# Reading an antibody interface on a DUF4258 protein

The target was a protein containing DUF4258, a domain of unknown function. Its binding site combined an acidic helical face, strands bearing tyrosines, and loops rich in charged residues.

Target sequence: MSGKDHVWLDDIIEAIQGGGVRITDHAYEEANADRLKFDEIYFSALLGEVIEEYQDDSPYPSVLIFGQTFGGDPIHSVWAYNETNRWAVLITVYRPDPNLWIGCKVRKR

The starting antibody Fv: VH: QVQLVQSGAEVKKPGASVKVSCKASGYTFSIHDIHWVRQAPGQGLEWMGYIDARDGDTEYNQKFKDRVTMTRDTSTSTVYMELSSLRSEDTAVYYCAREHIGQYSIDYWGQGTLVTVSS VL: DVVMTQSPLSLPVTLGQPASISCRSSQSLLTSIGNSNLHWFQQRPGQSPRRLIYKGSNRSSGVPDRFSGSGSGTDFTLKISRVEAEDVGVYYCSQRLQPPITFGGGTKVEIK

Co-folded model of the target and the binder:
Amino acid sequence: MSGKDHVWLDDIIEAIQGGGVRITDHAYEEANADRLKFDEIYFSALLGEVIEEYQDDSPYPSVLIFGQTFGGDPIHSVWAYNETNRWAVLITVYRPDPNLWIGCKVRKR
Amino acid sequence: QVQLVQSGAEVKKPGASVKVSCKASGYTFSIHDIHWVRQAPGQGLEWMGYIDARDGDTEYNQKFKDRVTMTRDTSTSTVYMELSSLRSEDTAVYYCAREHIGQYSIDYWGQGTLVTVSS
Amino acid sequence: DVVMTQSPLSLPVTLGQPASISCRSSQSLLTSIGNSNLHWFQQRPGQSPRRLIYKGSNRSSGVPDRFSGSGSGTDFTLKISRVEAEDVGVYYCSQRLQPPITFGGGTKVEIK
């Protein structure tokens, strides 16, 4: 694998803006369970901040993005990026629990 | 499909150590924590601790803190649990289990590894 | 530590009839985002545990809709609307909100 295996926020943003987004079945179910609409998930990622990186993993490197709903509620989404077709893949999404996350950005240990 | 495949059964003498492996597949290994839970014959479930697959940070149940070590190898997507100074009451099935980052719940379990401690 | 108390310990059931299992926690499991950190697992004889329900009422993928979870805060119920033969096993509730993770003592479901 080349030095292009790294997932960058700019690539995810470009893919979302271009409509090249794949939602996994599990991410779809998670969004419904947490009452999150996809337009809010996209909004949260487009204005979001990468807070964790999973760049060394198979099958795809991915990042955890912290962002907000339209109403300002914290949201976490995990995204992979497919270099071949230049699509962003939403792997998981949820509302972070402040009992388990400090400031919704750092894992409480 | 998510799988956690554990190493085979072990028979140990008191005072020895055991190291159980758990190979993860079907998902991005570093996203989700791995827990270890044991079950003595005919008994309930007992949480031993977890390891953060991303950075290797651990939290152990105080009961096991002085005897347990959990490690991981991201290149092989494998976690290990080592329990030292074994006693007969450590005879149990040992499970690795994945905790889903967004569900805050164990969602997949390994097949279990029987560890028998006998003279 | 959060104590998880299940009742009954043993639940003999008739095939095709409903079954209900109670779980009570010593502390509220309600989170600040409005769900409860209460999860249900099934362990069939000789098998690993399998998750049925997470966050109080969300059914895991592949779990039949005859299983449902309800309750909030400290009092939770797992219901099986029509018990089938493969539902025999031990059922556990669990919480992860407060380390350490703790489990209920289990409820053994068996066909009478």

The prefixes H: and L: mark the antibody's heavy and light chains, and residues without a prefix belong to the target. Numbering runs sequentially along each chain. Every structure and binding effect here was computed, and none was measured. Each round altered the working design, meaning the best one so far.

## Charged and aromatic contacts

Round 1 combined H:Ile31Ala, H:Asp33Pro, H:Asp52Leu and L:Ile33Thr. H:Ile31 had rested on Tyr54 and hydrogen-bonded through its backbone to Arg107, the aspartates had formed salt bridges with Arg107 and Arg109, and L:Ile33 had lain against Arg95. The set was expected to weaken binding greatly, and no reliable complex emerged. Removing acids that faced arginines was a plausible cause, though no replacement was isolated.

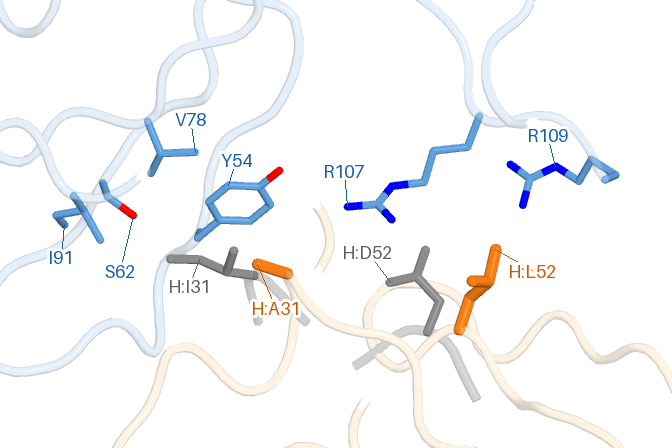
H:Ile31Ala and H:Asp52Leu near Tyr54, Arg107 and Arg109, with old side chains gray, new ones orange and target residues blue. Here and below, any dashes link polar atoms that lie close in one sampled model; the text follows the consensus of the predictions, so the two can differ.

Round 2 combined H:Asp57Leu, H:Tyr104Gln, L:Ile33Thr and L:Lys55Phe. H:Asp57 had grazed Arg109, L:Ile33 had touched Arg95, and L:Lys55 had paired with Asp34. H:Tyr104 had nestled among Tyr94, Asp97, Leu100 and Trp101, hydrogen-bonding to the Asp97 backbone and Trp101. With these changes, predicted engagement was far worse than the working design's. The antibody could not be placed with confidence, perhaps because a well-surrounded ring and a charge pair disappeared together.

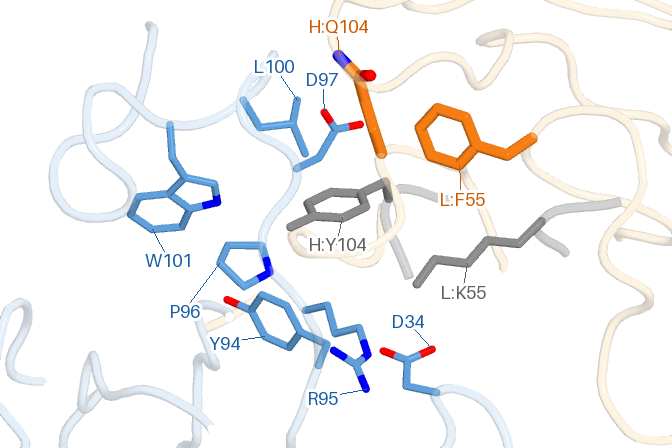
H:Tyr104Gln and L:Lys55Phe with Asp34, Tyr94, Asp97, Leu100 and Trp101.

Round 3 tested H:Ile31Arg alone, at the position touching Tyr54 and Arg107. Predicted binding was diminished. The arginine kept those contacts, reached Val78 and hydrogen-bonded to Ser62, while the neighbouring hydrogen bonds moved from Asp57 to Asp56. Its charge had no acidic partner in this model, which may have been costly.

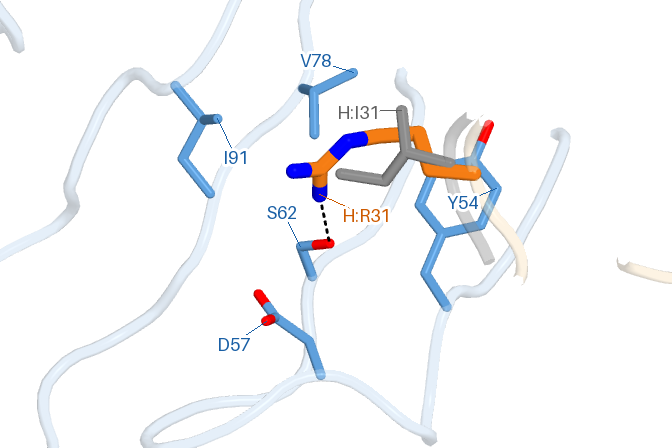
H:Ile31Arg with Tyr54, Asp57, Ser62 and Val78.

## CDR-H3 and the surrounding loops

Round 4 made H:His100Tyr, replacing a histidine hydrogen-bonded to Glu30. This was expected to improve binding, and it entered the working design. The tyrosine lay against His26 and Thr92 and hydrogen-bonded to His26. H:Gln103 took over at Glu30, and L:Ile33 gained contact with Asp97. The longer aromatic side chain probably filled more space without leaving Glu30 unpartnered.

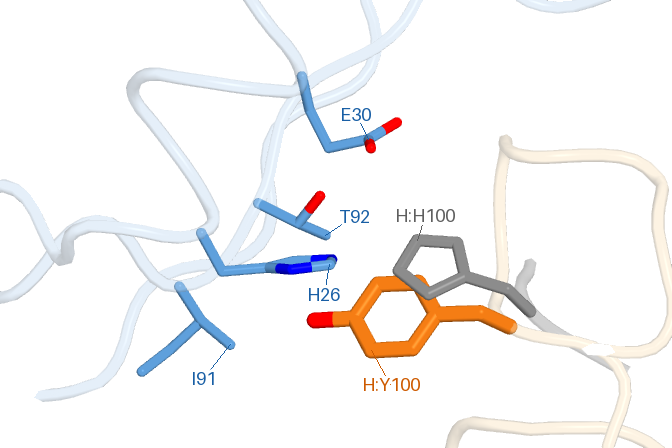
H:His100Tyr with His26, Glu30 and Thr92.

Round 5 made L:Ile33Arg, where isoleucine had lain along Arg95, Pro96 and Asp97. With arginine in place, the modelled target was engaged far less well. The new residue bridged to Asp34 and hydrogen-bonded to the Arg95 backbone, but left Pro96 and Asp97, and H:Tyr104 lost its own bond to that backbone. The new salt bridge apparently could not repay the lost nonpolar fit.

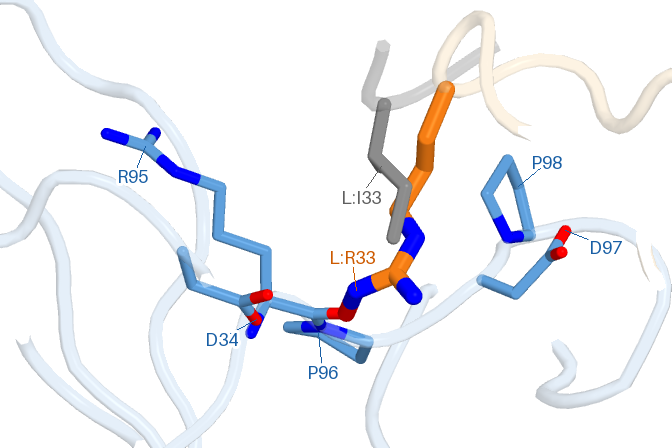
L:Ile33Arg with Asp34, Arg95, Pro96 and Asp97.

Round 6 combined H:Phe29Arg, H:Gly102Leu, L:Ser32Arg and L:Leu97Phe. The old residues had only brushed the target: H:Phe29 at Asp57 and Ser58, H:Gly102 at Tyr94, L:Ser32 at Asp97 and Pro98, and L:Leu97 at Asp97 and Asn99. Predicted binding was greatly diminished, with no dependable arrangement of the complex. Added bulk and charge may have distorted the antibody's loops, since a residue can support a loop while scarcely meeting the target.

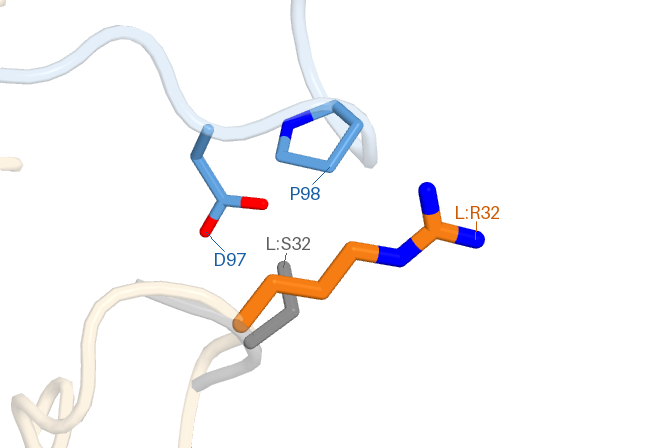
L:Ser32Arg, overlaid on the working design's pose, with Asp97 and Pro98.

Round 7 made H:Ser30Asn, where serine had hydrogen-bonded to Asp57 through both backbone and side chain. This was expected to leave binding about as it was, and serine stayed. Asparagine kept the backbone bond and leaned on Asp57, suggesting that the side-chain bond was dispensable.

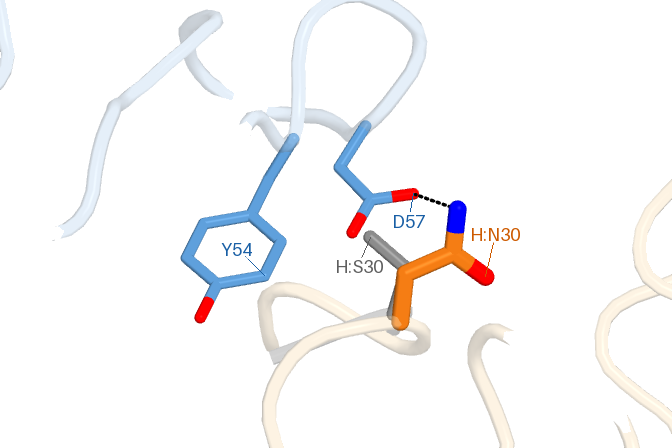
H:Ser30Asn with Tyr54 and Asp57.

## The light-chain edge

Round 8 made L:Asn58Met, at a position just within reach of Ala33. With methionine in place, predicted engagement was better than the working design's, and the replacement was kept. Methionine settled against Ala33, whose methyl group likely suited a flexible nonpolar partner better than an amide. Elsewhere, Arg109 gained a salt bridge with H:Asp55 and lost contacts with H:Tyr50 and H:Asp52.

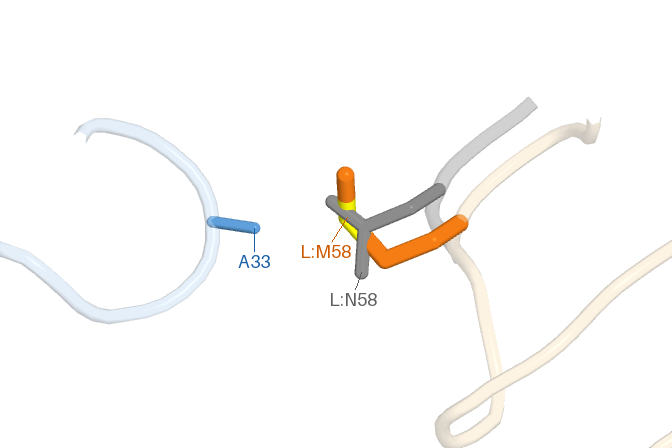
L:Asn58Met with Ala33.

Round 9 made L:Ile33Asn. The isoleucine had by then touched Arg95 and Asp97 and hydrogen-bonded through its backbone to Arg35. Computed binding was diminished. Asparagine held on to Arg35 and Arg95 and added a bond to the Arg95 backbone, but lost Asp97, while H:Ile101 parted from Trp101. Again, a polar contact seemed a poor exchange for close packing.

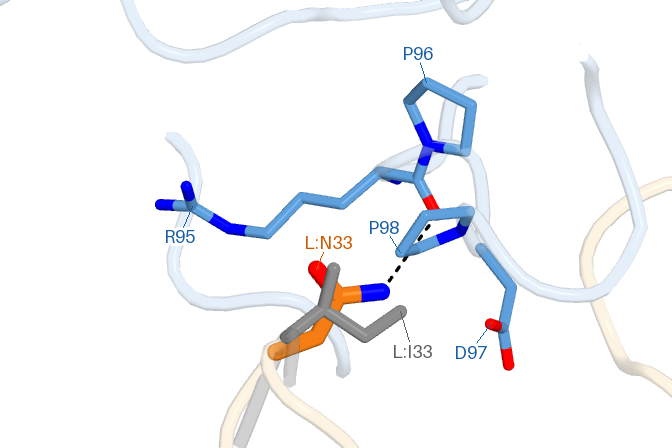
L:Ile33Asn with Arg95, Pro96 and Asp97.

Round 10 made L:Ile33Gln, replacing the same isoleucine beside Arg35, Arg95 and Asp97. This was expected to weaken binding greatly. Glutamine touched Arg95 and hydrogen-bonded to the Pro96 backbone, but lost Arg35 and Asp97, and H:Ile101 again left Trp101. Arginine, asparagine and glutamine had each given up Asp97, suggesting that this loop suited a branched, nonpolar partner.

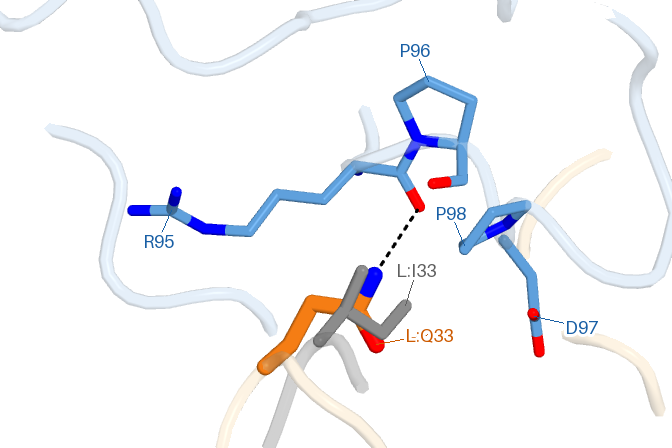
L:Ile33Gln with Arg95, Pro96 and Asp97.

Round 11 made L:Tyr54His, at a framework position hydrogen-bonded to Glu30. With histidine in place, the target was predicted to be engaged less well. The Glu30 bond survived, but L:Ile33 lost its contacts with Arg35 and Asp97. The larger tyrosine may have helped hold the light chain in position.

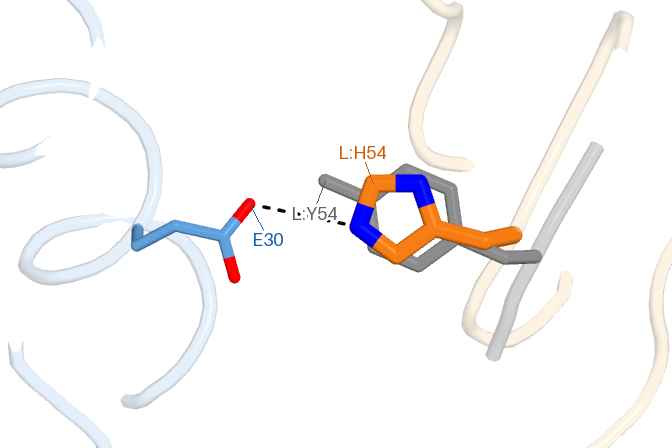
L:Tyr54His with Glu30.

## CDR-H1 and other contact loops

Round 12 combined H:Thr28Gly, H:Ile31Arg, H:Ile101Leu and L:Leu97Tyr. H:Thr28 had rested on Tyr54 and Asp57, H:Ile31 had touched Tyr54 and Val78 and bonded to Arg107, H:Ile101 had met Tyr94 and Trp101, and L:Leu97 had skimmed Asp97 and Asn99. Predicted binding was enhanced, and all four joined the working design.

H:Gly28 hydrogen-bonded through its backbone to Asp57, while H:Phe29 and H:Ser30 bonded to Asp56. H:Arg31 lay against Tyr54 and Val78 and, unlike in round 3, formed a salt bridge with Asp57. H:Leu101 spanned Tyr54 and Tyr94, and L:Tyr97 met Asn99 with packing and a backbone bond. Removing the threonine may have let arginine reach its acidic partner, but no single replacement could be credited.

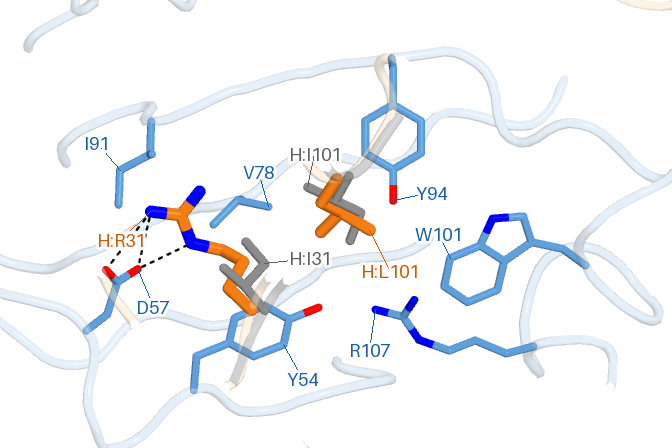
H:Ile31Arg and H:Ile101Leu with Tyr54, Asp57, Val78, Tyr94 and Trp101.

Round 13 combined H:Arg31Ser, H:Asp57Ser, L:Asn35Val and L:Lys55Gly. H:Arg31 had touched Tyr54 and Val78 and paired with the target's Asp57, while H:Asp57 had paired with Arg109. L:Asn35 had hydrogen-bonded to Asp34, and L:Lys55 had bridged Glu30 and Asp34. The set was expected to weaken binding greatly and gave no trustworthy complex. Stripping complementary charges from both chains was the likely cause.

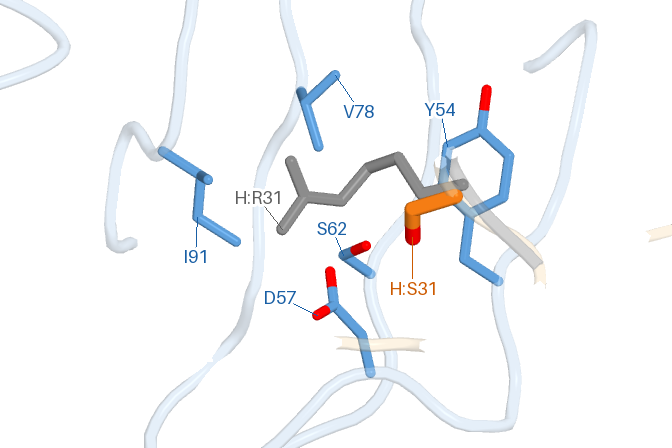
H:Arg31Ser, overlaid on the working design's pose, with Tyr54, Asp57 and Val78.

Round 14 made H:Gly28His, where the glycine backbone had bonded to Asp57. With histidine in place, modelled engagement was far worse. The ring met Asp56, Pro59 and Tyr60 and hydrogen-bonded to the Tyr60 backbone, but the Asp57 bond vanished. H:Arg31 bonded to Ser62, as in round 3. Bulk here probably disturbed the fit of CDR-H1 against the acidic loop.

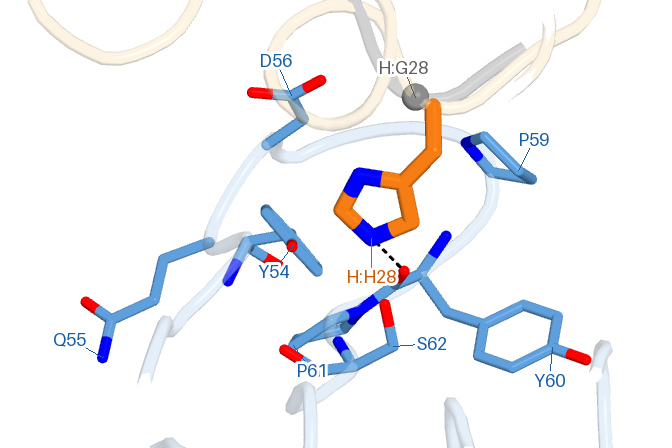
H:Gly28His with Asp56, Pro59, Tyr60 and Ser62.

Round 15 combined H:Gly102Ala, L:Gly34Thr, L:Asn35Leu and L:Tyr97Phe. The glycines had lightly touched Tyr94 and Arg35, respectively, L:Asn35 had bonded to Asp34, and L:Tyr97 had engaged Asn99. Predicted binding was greatly diminished, and the placement of the antibody was uncertain. Glycine permits backbone turns that other residues resist, so altered loop shapes were one possible cause, and the loss of a partner for Asp34 another.

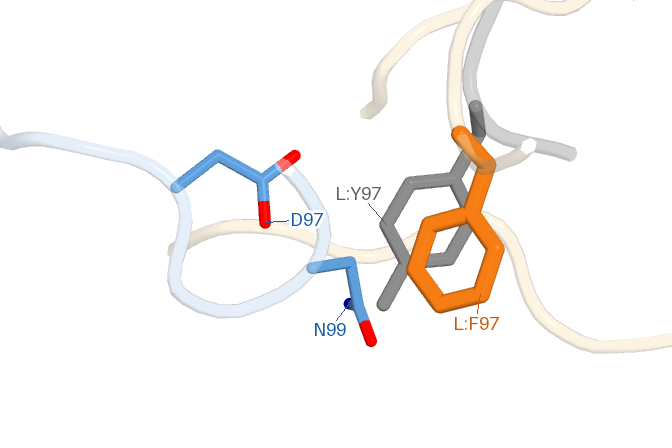
L:Tyr97Phe with Asp97 and Asn99.

Round 16 made H:Phe29Lys, at a residue that had bonded to Asp56 through its backbone. This was expected to weaken binding greatly. That bond persisted, although H:Asp52 lost its salt bridge with Arg107. The local contact did not explain the drop; phenylalanine here commonly points inward and supports CDR-H1, a role lysine would fill poorly.

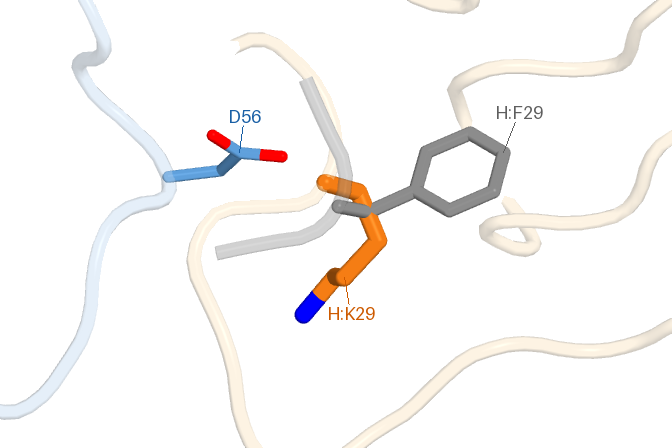
H:Phe29Lys with Asp56.

Round 17 made H:Asp55Asn, where aspartate had paired with Arg109. With asparagine in place, predicted engagement was about equal to the working design's, and aspartate stayed. Asparagine made no lasting target contact, but H:Arg54 no longer sat near the like charge of Arg109, and H:Arg31 gained a backbone bond to Arg107. These shifts may have offset the lost salt bridge.

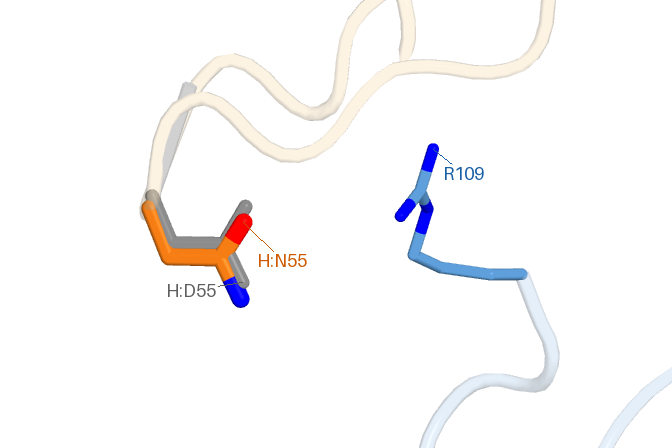
H:Asp55Asn with Arg109.

## The whole interface

The best design was the one from round 12, with a confidently modelled interface and predicted binding far better than at the start. It carried H:Thr28Gly, H:Ile31Arg, H:His100Tyr, H:Ile101Leu, L:Asn58Met and L:Leu97Tyr.

Final sequence: VH: QVQLVQSGAEVKKPGASVKVSCKASGYGFSRHDIHWVRQAPGQGLEWMGYIDARDGDTEYNQKFKDRVTMTRDTSTSTVYMELSSLRSEDTAVYYCAREYLGQYSIDYWGQGTLVTVSS VL: DVVMTQSPLSLPVTLGQPASISCRSSQSLLTSIGNSNLHWFQQRPGQSPRRLIYKGSMRSSGVPDRFSGSGSGTDFTLKISRVEAEDVGVYYCSQRYQPPITFGGGTKVEIK

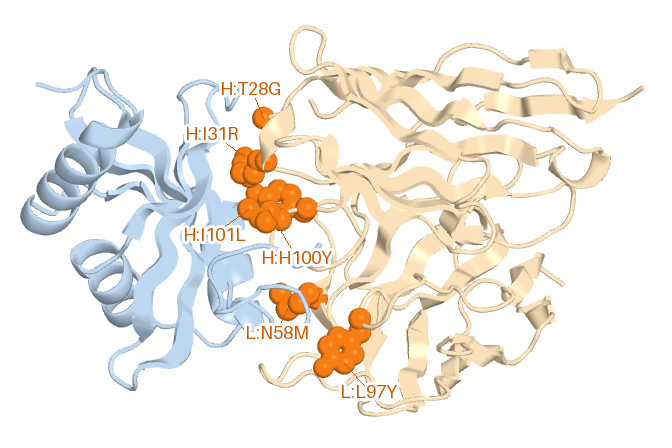
The final complex, with the target pale blue, the binder pale orange and side chains that differ from the start as orange spheres.

The single replacements gave the clearest lessons. The predictions favored tyrosine at H:100 against His26 and Thr92, methionine at L:58 against Ala33, isoleucine at L:33 along Arg95 to Asp97, and tyrosine at L:54 beside Glu30. In CDR-H1 they favored glycine at H:28 and phenylalanine at H:29. Arginine at H:31 was favored only as part of a set, where it paired with Asp57 and came with H:Leu101 and L:Tyr97.

With less certainty, since these changed only in groups, the predictions favored acids at H:33, H:52 and H:57 facing Arg107 and Arg109, L:Lys55 and L:Asn35 facing the acidic helix, and the H:Tyr104 ring near Asp97 and Leu100. They tolerated asparagine at H:30 and H:55. They argued against polar residues at L:33, bulk at H:28, positive charge at H:29, and removing several charge pairs or loop glycines at once.